# A minibinder for a streptococcal DNA cytosine methyltransferase

A phenylalanine closes the target sequence, at the end of a short hydrophobic strand in the binding site. The target is a DNA cytosine methyltransferase from Streptococcus, possibly just one domain of it.

Target sequence: MTEREFMRYIDLFAGSGGLSLGLYNAGLHGIFAIEKNKDAFSTLKYNLIERRNHFSWPNWLEMKNWDINELLEVHSKKLATLNGSVDLVVGGPPCQGFSMAGKRKNDDIRNQLMHSYIEFIKLVQPTMLF

Starting binder, 75 residues: MTKSERLTKELEEAFRRAEEEEPDYAIYLLRGDRVIAYLFVHDGSGDYRARMGEDPEYARRVVALMFELPEKHRR

Folding the sequences together gives this model.
Amino acid sequence: MTEREFMRYIDLFAGSGGLSLGLYNAGLHGIFAIEKNKDAFSTLKYNLIERRNHFSWPNWLEMKNWDINELLEVHSKKLATLNGSVDLVVGGPPCQGFSMAGKRKNDDIRNQLMHSYIEFIKLVQPTMLF
Amino acid sequence: MTKSERLTKELEEAFRRAEEEEPDYAIYLLRGDRVIAYLFVHDGSGDYRARMGEDPEYARRVVALMFELPEKHRR
């Protein structure tokens, strides 16, 4: 549907928006950003949505903080409709951000977050991960 | 093995390599049910490691594109 001149991305571990601000400055187009922490999301929203109108933000996605598990539960079918239209998913691979947890591999919250991340990727099918 | 199972296995292997290499950044290139390239970048040195089963020149071009987008848009 949309002809695009820029790479389009989703930020899955957005924090307060530092990485997405960098991607904005690099000319990438944001689709939406996911951050579980309410305060961090509010900062991202102020800086990148309200001030810069950076993210196109799908009509079906509530503009709020989201847990990735909740997002997958509520919107898996809508996420699947993005298949083939997302160039980049950013948000660190779980192993780099969670190896410090020191928990058992199979029962760790880390392993569950990694599985959720992989499920997101399988639905959306981005060209690239960063 | 299904396509879904293959992609899961491919991603888990790629992330395991990143855990072992401990790069400052990792970039993964996907096609269908496969991870066709990865690039591990180590800060400040320009060091990187390319990818499983793919042309290192292609991986370099993908990285170059990522870093060149602001320059092209300024021109």
């Amino acid at each position: 549907m949309t002809e695009r001149e820029f790479m389009r991305y989703i930020d899955l571990f957005a924090g307060s928006g530092g990485l997405s601000l960098g991607l904005y400055n690099a000319g990438l187009h944001g689709i939406f950003a996911i951050e579980k922490n309410k305060d961090a999301f509010s900062t991202l929203k102020y800086n990148l949505i309200e001030r810069r109108n950076h993210f196109s933000w799908p009509n079906w996605l509530e503009m709020k903080n989201w847990d990735i598990n909740e997002l997958l539960e509520v919107h898996s079918k809508k996420l699947a409709t993005l298949n083939g239209s997302v160039d980049l998913v950013v948000g660190g691979p779980p192993c780099q951000g969670f190896s410090m947890a020191g928990k058992r591999k199979n029962d760790d919250i880390r392993n569950q977050l990694m599985h959720s991340y992989i499920e997101f990727i399988k639905l959306v099918q981005p060209t690239m991960l960063f | 093995m299904t396509k879904s199972e293959r992609l899961t296995k491919e991603l888990e292997e790629a992330f395991r390599r990143a855990e072992e290499e401990e790069p400052d950044y990792a970039i993964y290139l996907l096609r269908g049910d496969r991870v066709i390239a990865y690039l591990f970048v180590h800060d400040g040195s320009g060091d990187y490691r390319a990818r499983m089963g793919e042309d290192p020149e292609y991986a370099r071009r993908v990285v170059a594109l990522m870093f060149e987008l602001p320059e092209k848009h300024r021109r």

Every structure and binding outcome here is computed rather than measured. Target residues are always labelled as such; all others are the binder's.

Initially, Y28 and L30 in the binder's first strand form backbone hydrogen bonds with target L129 and T127. Helix 1 lies against target I118, I121 and K122, and helix 3 covers target M128. Each step modifies the working design, meaning the best so far.

## I to D at position 27, M to S at position 66

Per the model, these substitutions probably lower affinity sharply. I27 in the first strand contacts target M128 and F130, while M66 in helix 3 meets target L88 and M128. The variant cannot be placed reliably, so its contacts are unknown. Small polar side chains plausibly suit this hydrophobic patch poorly.

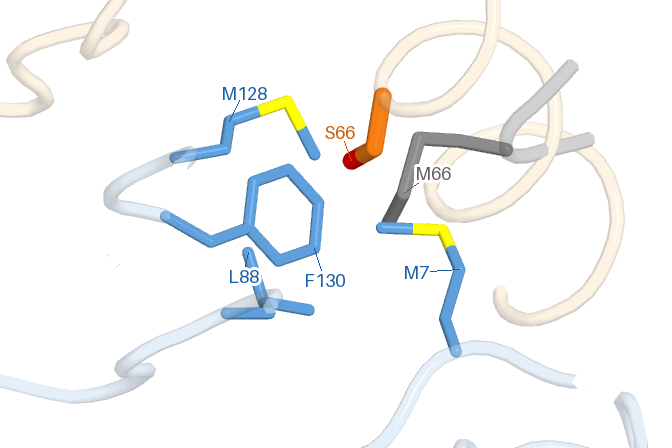
M to S at position 66, old side chain gray and new orange, with target M7, L88, M128 and F130 in blue. In every panel, a dashed line is a polar contact in that particular model; the text follows the consensus of the predictions, so the two can differ.

## A to E at position 50, P to L at position 70

The predicted effect on binding is a large improvement. Position 50 in helix 2 has no stable contact either way, but L70 in helix 3, unlike the proline, reaches target M7 and M128. The binder shifts, bringing Y48, R49 and M52 onto target F130, G91 and G22 respectively, while I27 leaves target F130 and V62 leaves target M128.

Leucine may both steady the helix and cover the methionines, though neither substitution is tested alone. This variant becomes the working design.

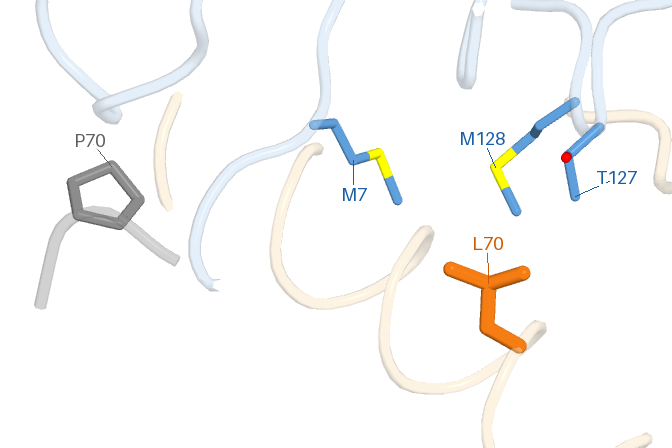
P to L at position 70, with the old binder overlaid on the new pose, beside target M7, T127 and M128.

## L to D at position 39, F to V at position 67

There is reason to expect that this pair leaves binding about unchanged. Position 39 in the second strand makes no lasting contact. In helix 3, F67 rests on target M7, whereas valine only grazes target M1, and I27 loses target M128. The ring appears dispensable, but neither substitution is kept.

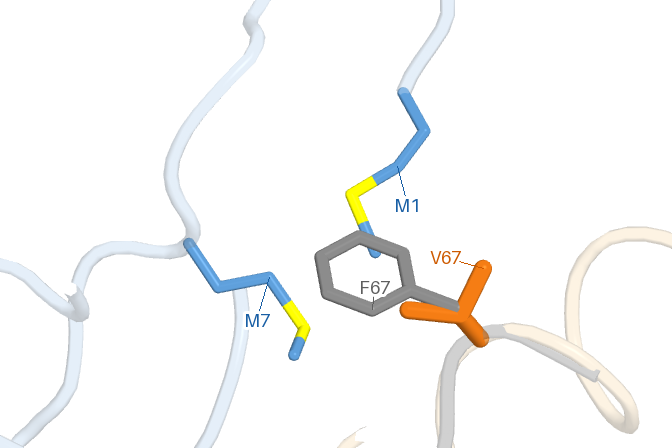
F to V at position 67, with target M1 and M7.

## S to E at position 4, E to P at position 12

Of the working design and this variant, the working design is the better predicted binder. In helix 1, E4 touches target K122 without serine's hydrogen bond. P12 gains contact with target I118, but T8 and F15 lose it, and L30 leaves target P126. Proline, lacking a backbone NH, may distort the helix.

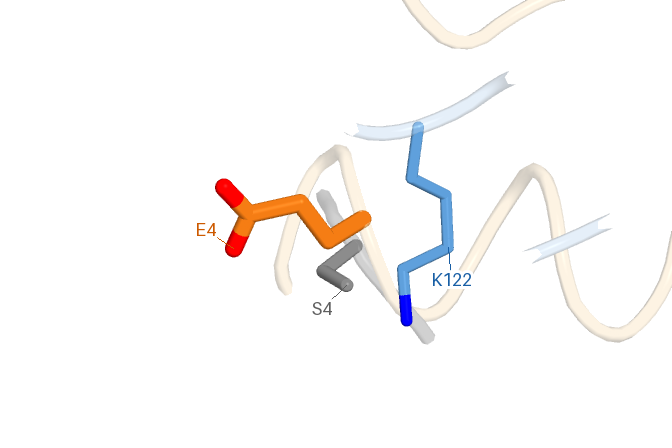
S to E at position 4, with target K122.

## P to H at position 23, V to Y at position 62, L to M at position 70

The computed consequence for complex formation is a large loss. Loop position 23 stays disengaged. Y62 adds target L23 to valine's contact with target F130, and M70 keeps leucine's partners. However, R60 and V63 both lose target A26, so the bulky tyrosine may be displacing helix 3.

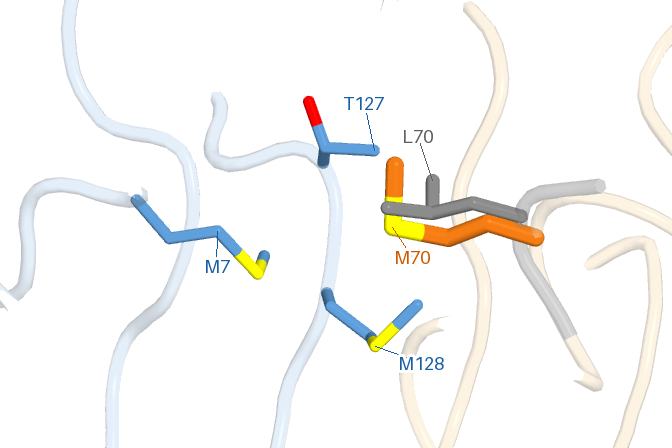
L to M at position 70, with target M7, T127 and M128.

## S to E at position 4, Y to K at position 48

According to the prediction, this variant binds much like the working design, which stays. E4 again gives up the hydrogen bond to target K122. K48 in helix 2 retains tyrosine's contact with target F130 but not target L19. Tolerance of E4 here points toward proline as the earlier problem in helix 1.

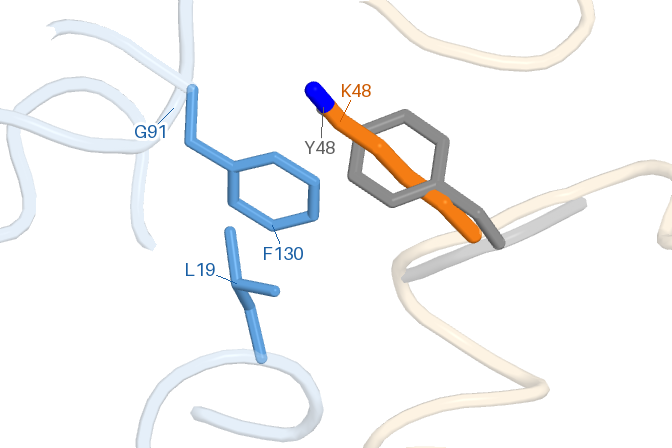
Y to K at position 48, with target L19, G91 and F130.

## I to W at position 27, R to H at position 74

Per the model, this pair probably lowers affinity. Where I27 meets only target M128, tryptophan also reaches target L88, L129 and F130, while M66 loses target F130. Loop position 74 has no stable contact. Despite touching more of the target, the large ring may crowd out better packing.

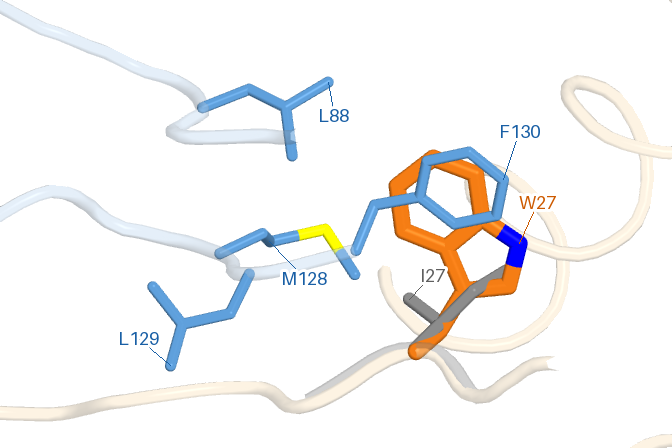
I to W at position 27, with target L88, M128, L129 and F130.

## E to K at position 19, L to I at position 30

Judged against the working design, the modelled effect is neutral. In helix 1, K19 replaces a salt bridge to target R110 with neighbouring like charges, perhaps screened by solvent. I30 loses target P126 but preserves the backbone bond to target T127 and packing against target L129. Neither is kept.

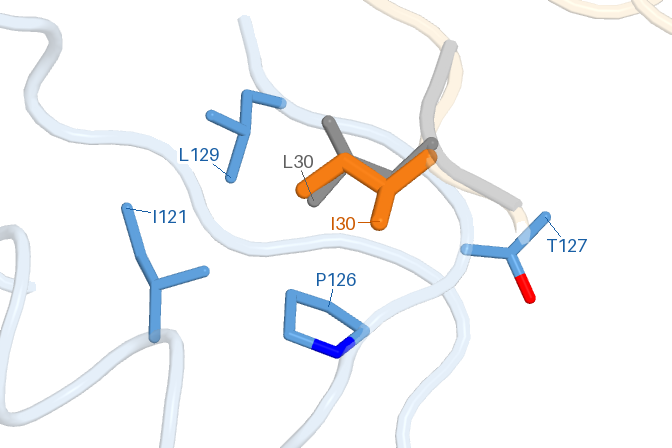
L to I at position 30, with target I121, P126, T127 and L129.

## S to F at position 4, T to R at position 8, Y to F at position 28

There is reason to expect weaker binding from these substitutions. F28 interacts with target L129 just as tyrosine does. F4 and R8 contact target I118, but both hydrogen bonds to target K122 disappear, and F15 loses target I118 and L129. A poorly seated helix 1 is a plausible cause.

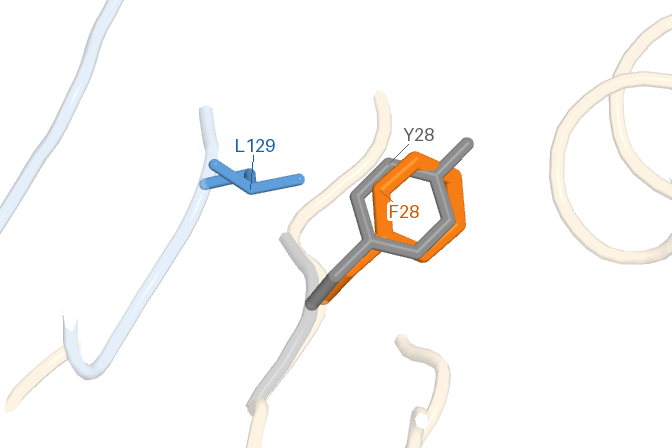
Y to F at position 28, with target L129.

## S to H at position 4, L to A at position 30

Of the two designs, the working design is expected to bind better. H4 touches target K122 without hydrogen bonding. A30 maintains the strand pairing but no longer reaches target P126 or L129, and F15 also loses target L129. Alanine may be too small to cover this nonpolar surface.

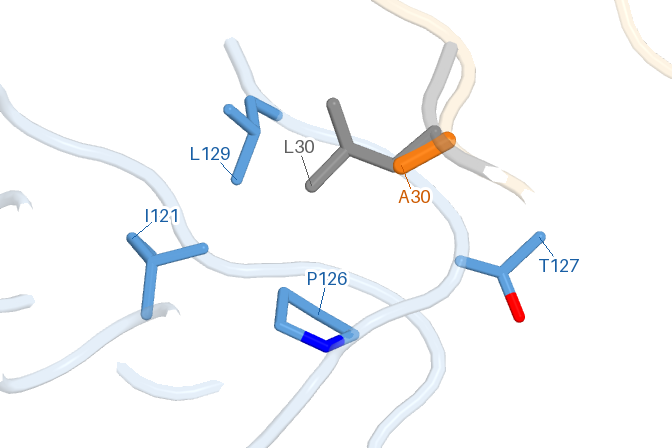
L to A at position 30, with target I121, P126, T127 and L129.

## S to N at position 4, L to R at position 29

The predicted consequence is a large loss of binding. N4 lacks the hydrogen bond to target K122, and R29 abandons leucine's contact with target T127. The binder moves, separating F15 from target I118 and L129, and Y25 from target F130. A long, charged side chain may unsettle the paired strand.

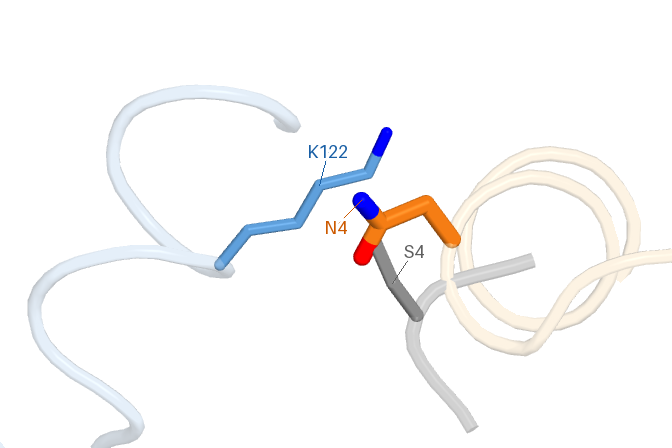
S to N at position 4, with target K122.

## L to I at position 30, M to V at position 52, R to K at position 74

According to the prediction, this variant binds about as well as the working design, which stays. I30 behaves as before, and position 74 remains disengaged. V52 in helix 2 keeps target G22 and L23 and trades target F130 for L19. Remaining hydrophobic may suffice, although G53, A59 and R60 lose contacts.

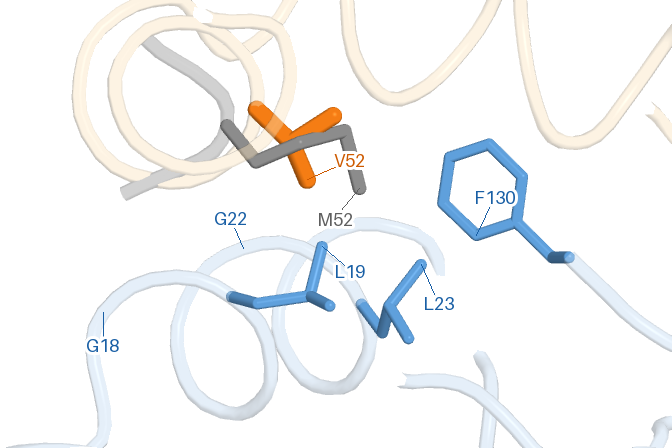
M to V at position 52, with target G18, L19, G22, L23 and F130.

## L to Q at position 7, E to D at position 12

Per the model, these helix 1 substitutions probably do not alter affinity. Q7 still lies against target K122 and adds a hydrogen bond to target Q125. D12, like glutamate, only brushes target I118. Lost contacts with target P126 and G91 may offset the new bond. Neither is kept.

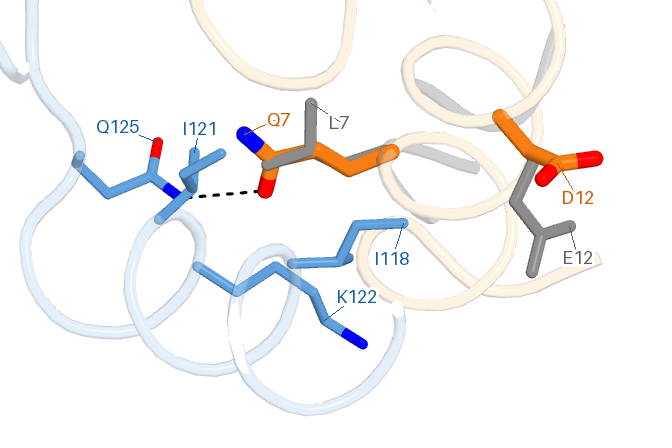
L to Q at position 7 and E to D at position 12, with target I118, I121, K122 and Q125.

## E to K at position 19, R to S at position 49, R to F at position 60

The computed effect on binding is neutral. K19 again faces target R110, now also touching target F98. In helix 2, S49 exchanges arginine's packing and its hydrogen bond to the target F13 backbone for a backbone bond with target L19. F60 in helix 3 retains target A26. The original side chains seem replaceable, but the working design stays.

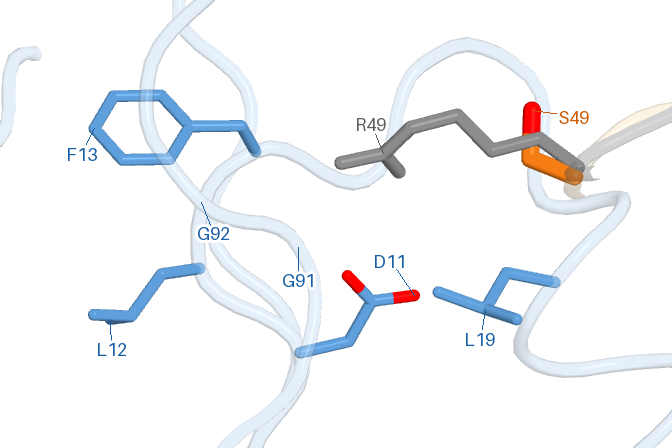
R to S at position 49, with target F13, L19 and G91 among the residues drawn.

## E to L at position 12, F to V at position 67, H to N at position 73

There is reason to expect stronger binding from this combination. L12 settles against target I118, which glutamate hardly reaches. In helix 3, V67 loosens the contact with target M7, and position 73 remains disengaged. I27 loses target M128.

Since V67 also appears in a neutral variant, the nonpolar pairing of leucine and isoleucine is the likeliest explanation, though it is not isolated. All three substitutions enter the working design.

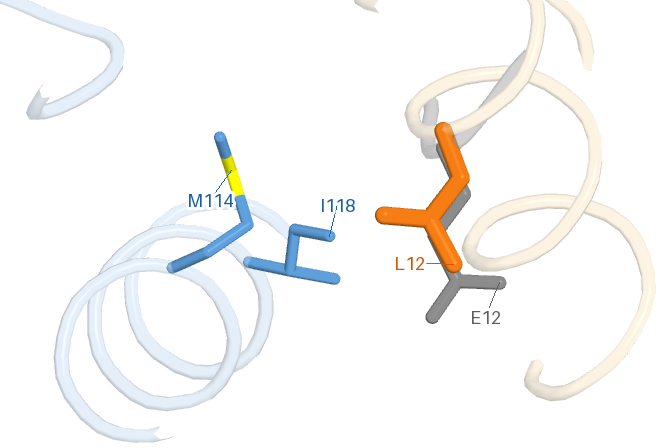
E to L at position 12, with target M114 and I118.

## L to I at position 7, L to Y at position 29, M to Q at position 52

Of the two, the working design is by far the better predicted binder. I7 and Y29 retain target K122 and T127 respectively. Q52 keeps target L19 but loses target G22, L23 and F130, and L69 leaves target M128. A polar amide probably suits this hydrophobic spot poorly, although Y29 or I7 could contribute.

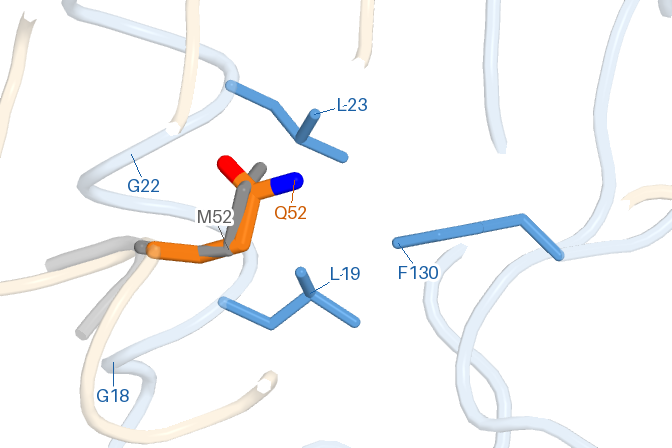
M to Q at position 52, with target G18, L19, G22, L23 and F130.

## The final design and what the target wants

The best design carries E to L at position 12, A to E at position 50, F to V at position 67, P to L at position 70 and H to N at position 73. It is predicted to bind far better than the start, with a confidently modelled interface.

Final sequence: MTKSERLTKELLEAFRRAEEEEPDYAIYLLRGDRVIAYLFVHDGSGDYRERMGEDPEYARRVVALMVELLEKNRR

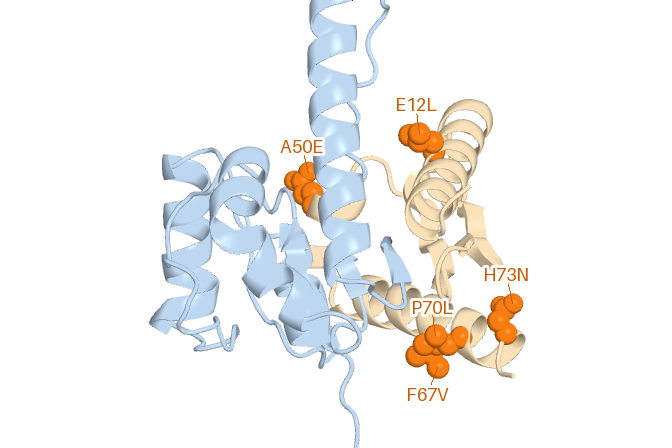
The final complex, with the target pale blue, the binder pale orange and side chains that differ from the start as orange spheres.

The predictions favor a strand paired through Y28 and L30 with target L129 and T127, flanked by hydrophobic packing. On one side, L11, L12 and F15 cover the target helix around I118, with S4 and T8 hydrogen bonding to target K122. On the other, M52, V62, M66 and L70 cover target L23, M128 and F130.

Medium-sized nonpolar side chains are favored at positions 12, 27, 29, 30, 52, 62, 66 and 70, while positions 7, 19, 48, 49 and 60 appear more permissive. With the caution that substitutions come in groups, the predictions argue against proline within the contacting helices, charge at 27 or 29, large aromatics at 27, 29 or 62, alanine at 30, and polar residues at 52 or 66.